Q: The target is a YdgH/BhsA/McbA-like domain-containing protein: MKHFYSYLTAALLAGASFSALAAPLSVTAVNNQQAAGLQSLGAVSVSGVAGTSDDAVRKLQEKAADQGASHYRIIGLDTPGDSSLWRGNAEIYR

The starting binder is a nanobody: QVQLQESGGGLVQAGGSLRLSCAASGSLDFIDLMGWYRQAPGKQREFVAISWDGNTHIAGSVKGRFTISRDNAKNTVYLQMNSLEPEDTAVYYCNVYYGGKLYWGQGTQVTVSA

How does it sit on the target?

A: Structures and outcomes here are all inferred from computational predictions, not measured. Numbering runs sequentially along each chain, without an antibody scheme.

The nanobody lies against the target's strands. Its framework residues Y37, Q44, R45, F47 and W104 cover target L38 to A43 and E91. In CDR1, L33 rests on target A43 and S45. In CDR2, I50 and H57 meet target I75, W52 lies against target G76, R87 and N89, and D53 forms a salt bridge with that arginine. In CDR3, Y97 covers target V44 and S45, while G100 and L102 reach Q67 on a target helix.

Q: What do F30N, Y98H and G99S do to the binder?

A: The variant ranks about the same, so the starting design remains the incumbent. None of these CDR1 and CDR3 positions has a steady target contact before or after, which may explain the tolerance. Binder R45 loses its backbone-to-backbone hydrogen bond with target S40 at no evident cost.

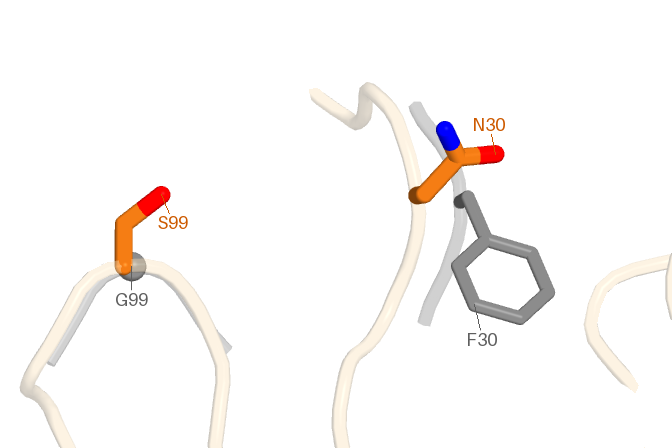
G99S and F30N, with old side chains gray and new ones orange; target residues, blue in close-ups, are too distant to appear here. Here and below, any dashes link polar atoms that lie close in one sampled model; the text follows the consensus of the predictions, so the two can differ.

Q: What about D32R, K101R and L102K?

A: That variant ranks far worse, with no reliable pose. Originally, binder D32 grazes target S45, while K101 brushes target Q67 and L102 rests against it. The added positive charge may be unwelcome, particularly near target R87, but the substitutions cannot be judged separately.

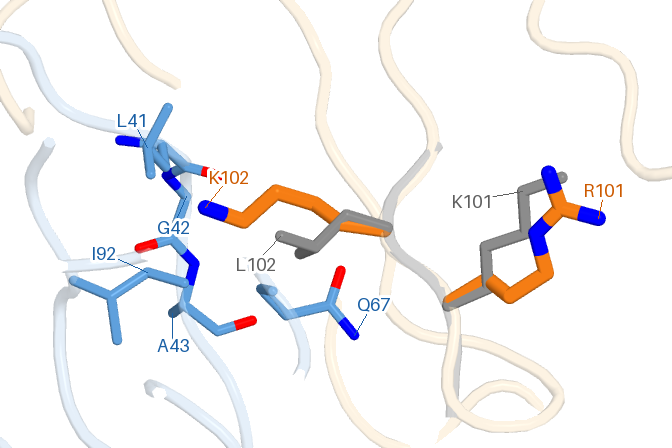
L102K and K101R, laid onto the earlier pose near target L41, A43 and Q67.

Q: And L33I with W52E?

A: The pair is expected to reduce affinity greatly, and the binder cannot be placed with confidence. Isoleucine branches closer to the backbone than leucine and may fit target A43 and S45 poorly. Glutamate could in principle pair with target R87, but gives up the broad ring that lies against it.

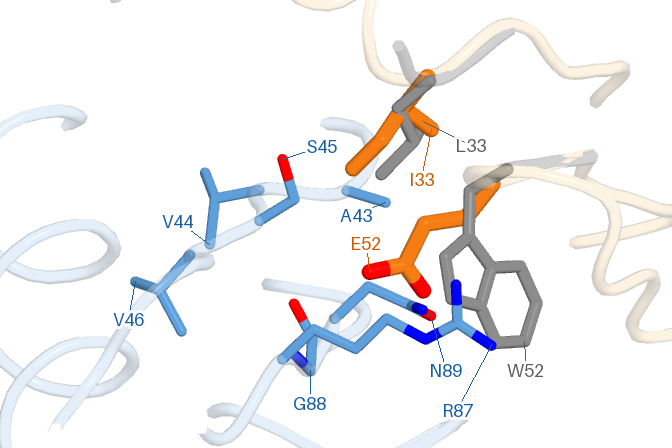
W52E and L33I, laid onto the earlier pose beside target A43, S45, R87 and N89.

Q: How do L33F and I50T fare?

A: They come out far behind in the prediction, leaving no dependable pose. Phenylalanine may crowd the leucine's place on target A43 and S45, while threonine offers target I75 less hydrophobic surface than isoleucine does. Either could contribute.

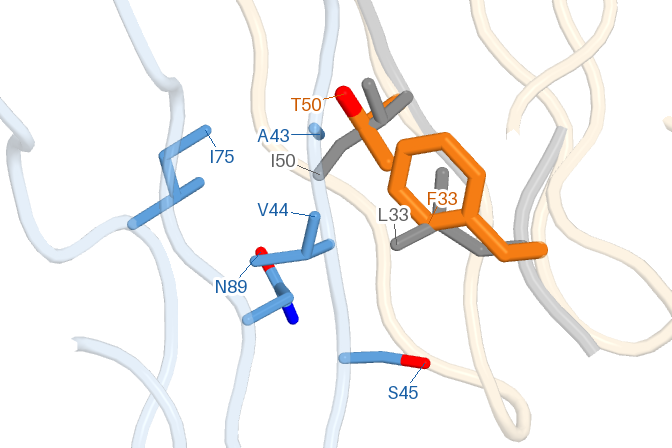
L33F and I50T, overlaid on the earlier pose with target A43, S45 and I75.

Q: Suppose L33F comes with D32Y and N55S?

A: This also ranks far worse, and its placement is uncertain. In the incumbent, binder D32 only skims target S45, and N55 skims target D78 and R87. L33 is the most engaged of the three, making the recurring phenylalanine a reasonable suspect.

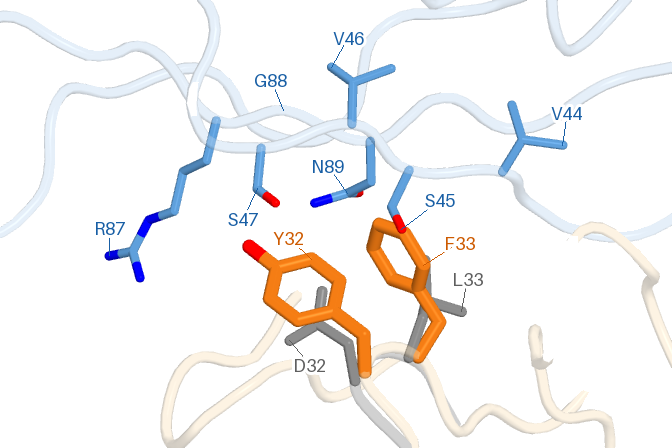
L33F and D32Y, overlaid on the earlier pose with target S45, S47, R87 and N89.

Q: What happens with L33Y and L102A?

A: Predicted affinity falls sharply, and no convincing pose emerges. One leucine becomes a bulky aromatic beside target A43 and S45, while the other loses most of the side chain that meets target Q67. Crowding at binder position 33 is again plausible, though unproven.

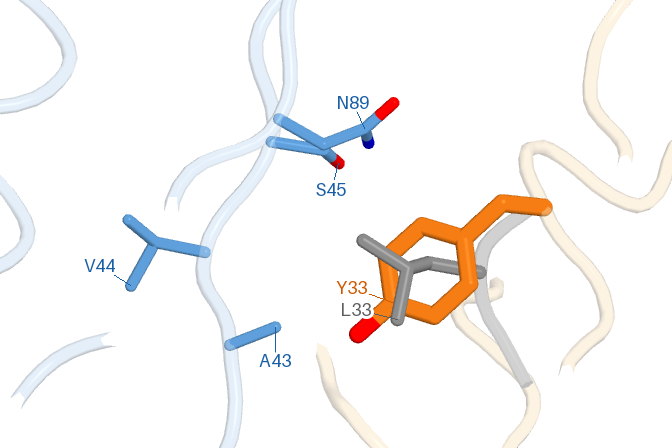
L33Y with target A43, V44, S45 and N89.

Q: What about N55D and H57N in CDR2?

A: This variant ranks better and becomes the incumbent. Where binder N55 hardly reaches the target, D55 forms a salt bridge with target R87. It also sits near the like charge of target D78, but the attraction may outweigh that repulsion. Binder N57 keeps the histidine's contact with target I75. The salt bridge is the likelier explanation, although neither substitution is tested alone.

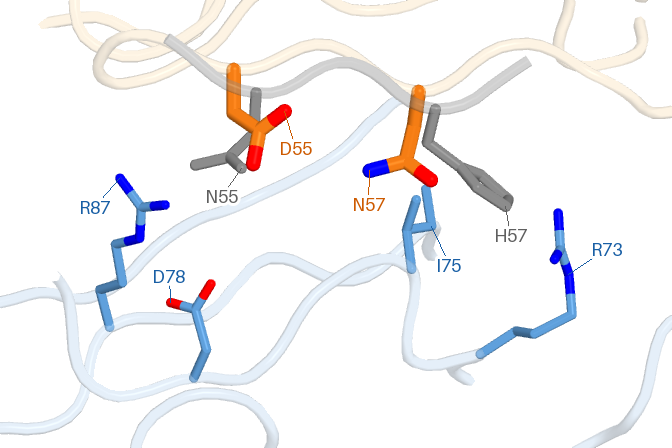
H57N and N55D with target R73, I75, D78 and R87.

Q: And N57L on its own?

A: It comes out behind in the prediction, so N57 stays. Both side chains lie against target I75. Leucine might seem the natural partner for an isoleucine, and the contacts do not explain why asparagine is preferred.

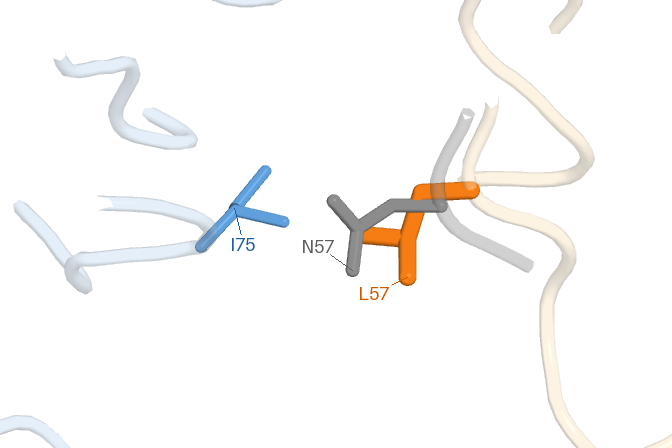
N57L beside target I75.

Q: What does W52T do?

A: It is expected to reduce affinity greatly, and the pose becomes unreliable. The incumbent's W52 spreads across target G76, R87, G88 and N89. Glycines leave backbone exposed for a flat ring to cover, and threonine is probably too small to do so. Here the loss can be assigned to a single position.

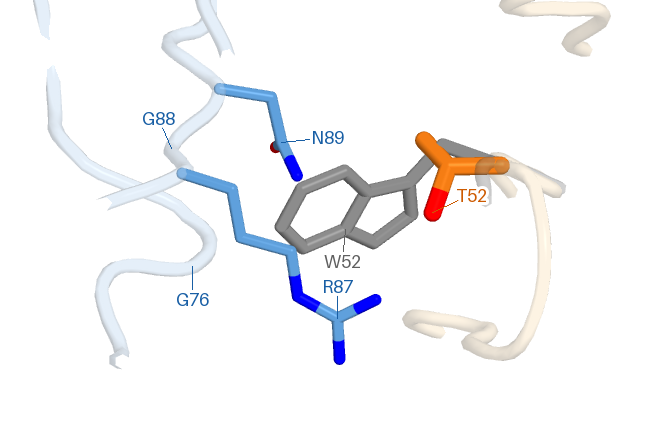
W52T, laid onto the earlier pose against target G76, R87, G88 and N89.

Q: How about W52N together with Y97W?

A: The variant ranks far worse and finds no settled placement. Asparagine, like threonine, removes the large ring from binder position 52, which could suffice. Tryptophan may also fit poorly where Y97 covers target V44 and S45, but its effect cannot be separated.

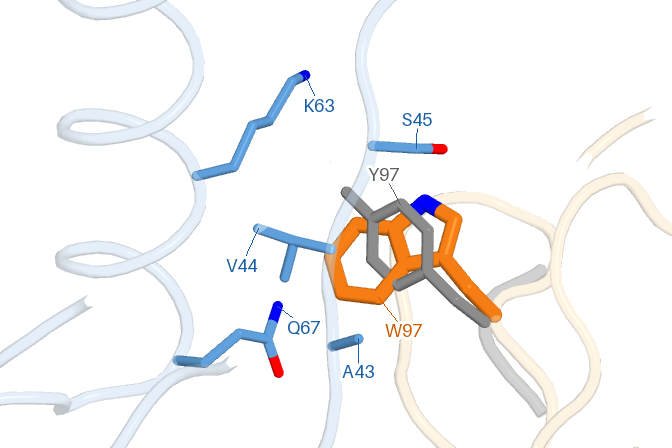
Y97W, laid onto the earlier pose near target V44, S45, K63 and Q67.

Q: And W52F with I58P?

A: Together they are expected to enhance affinity, and both carry forward. Binder F52 keeps the contacts with target R87, G88 and N89, and trades target G76 for S45, suggesting that a smaller aromatic ring suits this patch. Binder position 58 has no steady target contact either way, though proline could help by restricting the backbone.

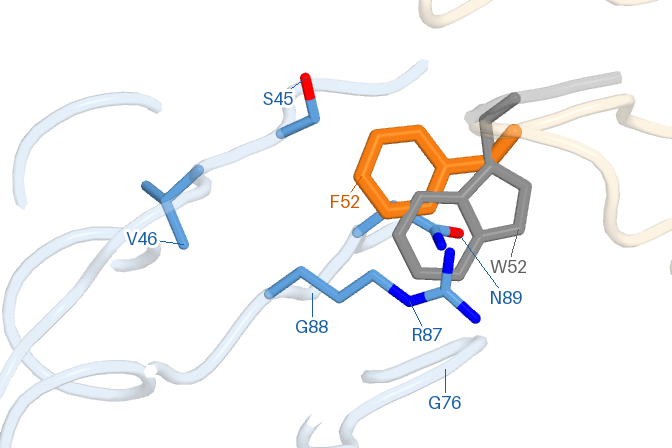
W52F with target S45, G76, R87, G88 and N89.

Q: What follows from F52L, D55E and K101R?

A: They come out far behind in the prediction. Binder L52 still meets target S45 and N89 but loses the ring's contacts with R87 and G88. Binder E55 keeps the salt bridge to target R87 and remains near target D78, while R101, like the lysine, only brushes target Q67. The lost packing is the most visible explanation, though the longer acid may also matter.

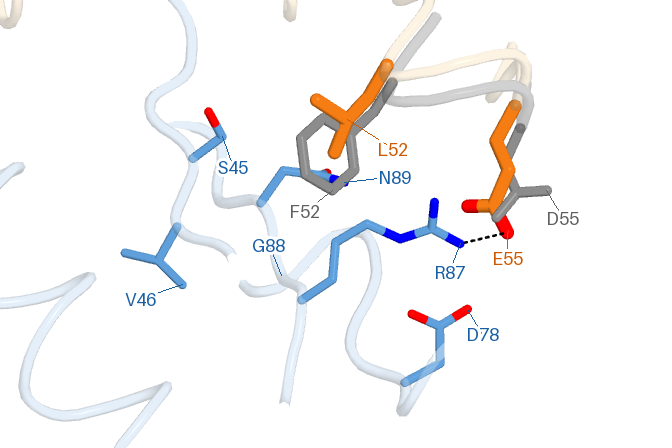
F52L and D55E with target S45, D78, R87, G88 and N89.

Q: What about L102S alone?

A: It ranks better and joins the incumbent. Leucine rests against target Q67, whereas serine only grazes target L41 and Q67, so added contact does not explain the gain. A small polar residue may be more comfortable at this edge. The result also hints that L33Y was the larger problem in the variant with L102A.

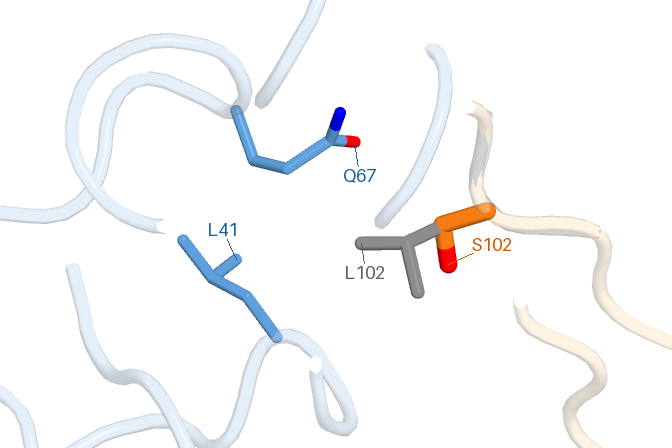
L102S near target L41 and Q67, with the old binder laid onto the new pose.

Q: How do D32E, I50S and K101V fare?

A: The trio comes out ahead in the prediction and is kept. Binder S50 gives up the isoleucine's packing on target I75 and lightly touches target N89 and E91. Binder E32 skims target R87 as well as S47, and V101 loses the lysine's faint contact with target Q67.

Elsewhere, binder L33 gains contact with target N89. Binder Y37 loses its hydrogen bond to the backbone of target A43, but regains the packing and hydrogen bond with target E91 seen at the start. The smaller serine may let the surfaces settle differently, but the credit belongs to the group.

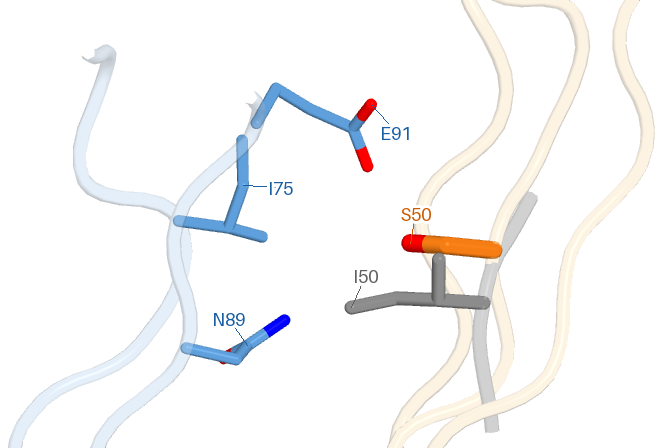
I50S with target I75, N89 and E91.

Q: What if E32D is combined with F52L?

A: That variant ranks worse. This time binder L52 keeps the ring's partners, target S45, R87, G88 and N89, while D32 grazes target S45 instead of S47 and R87. Binder F47 gains contact with target I75, and S50 a hydrogen bond to target N89. However, binder Y37 loses its packing on target S40 and its hydrogen bond to E91, and binder Q44 leaves target Q39. The substitutions may shift the binder at the framework's expense.

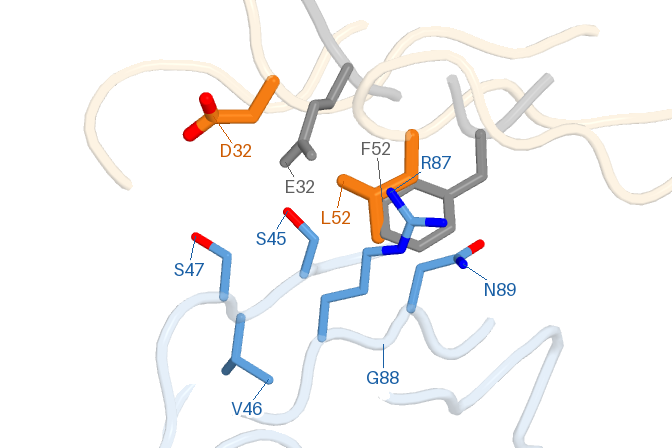
F52L and E32D with target S45, S47, R87, G88 and N89.

Q: And F52S with N95M?

A: A large drop in affinity is predicted, with no trustworthy pose. Serine removes the ring covering target S45 and R87 to N89. In CDR3, the incumbent's N95 hydrogen-bonds to the backbone of target A43, a role methionine is ill suited to fill. Both losses could matter.

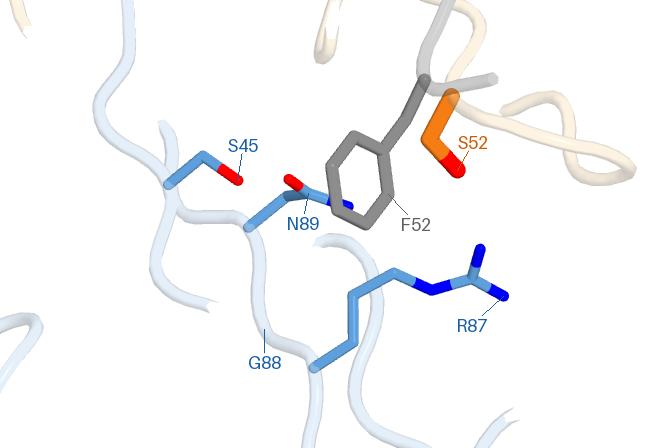
F52S with target S45, R87, G88 and N89.

Q: What about L33F, F52I and S102Y?

A: This variant ranks far worse and cannot be placed reliably. Binder L33 now nestles against target A43, V44, S45 and N89, where phenylalanine may be too large. Isoleucine removes the flat ring at binder position 52, and tyrosine adds bulk where S102 skims target L41 and Q67. No single cause is isolated.

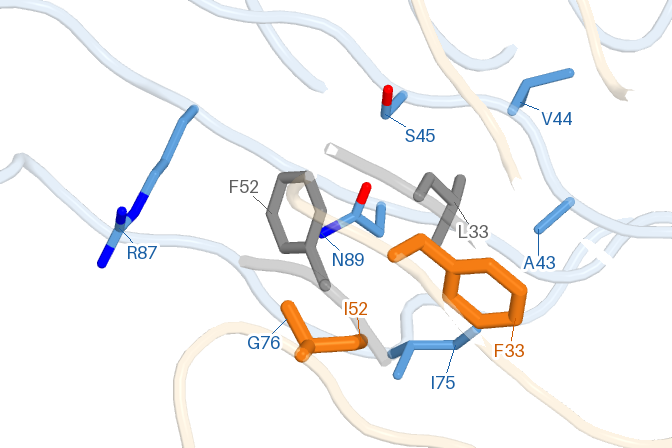
F52I and L33F with target A43, V44, S45, R87 and N89.

Q: What does D29E do?

A: It comes out about level in the prediction, and the incumbent stays. Neither acid at this CDR1 position makes steady contact with the target, and the charge is unchanged.

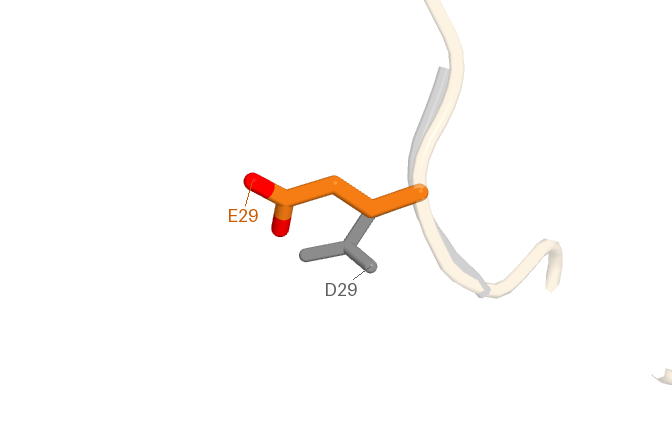
D29E, with no target residue close enough to be drawn.

Q: Which design is best overall?

A: The one carrying D32E, I50S, W52F, N55D, H57N, I58P, K101V and L102S. It ranks far better than the start and has a confidently predicted interface: QVQLQESGGGLVQAGGSLRLSCAASGSLDFIELMGWYRQAPGKQREFVASSFDGDTNPAGSVKGRFTISRDNAKNTVYLQMNSLEPEDTAVYYCNVYYGGVSYWGQGTQVTVSA

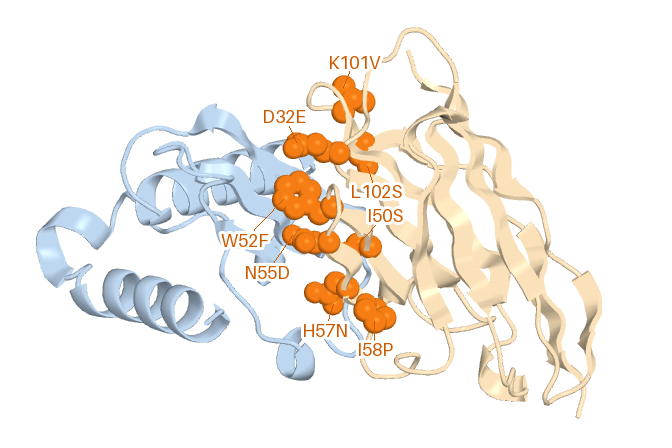
The final complex, with the target pale blue, the binder pale orange and side chains that differ from the start as orange spheres.

Q: So what does this target want from a binder?

A: The predictions favor an aromatic ring at binder position 52 over target R87 to N89, with aspartates at 53 and 55 pairing with that arginine. They favor leucine at binder position 33 against target A43 to S45, although every replacement there comes with other substitutions. Binder Y37, Q44, R45, F47 and W104 form the framework's share of the interface and are never varied, while N95, Y97 and G100 supply CDR3's packing and hydrogen bonds.

Small polar residues also have a place on the binder: asparagine at 57 and serine at 102 each rank better than leucine, and serine at 50 belongs to a favored combination. The predictions argue against losing the ring at 52, and, less certainly, against enlarging or rebranching residue 33 or adding positive charge at 32 and 102 together.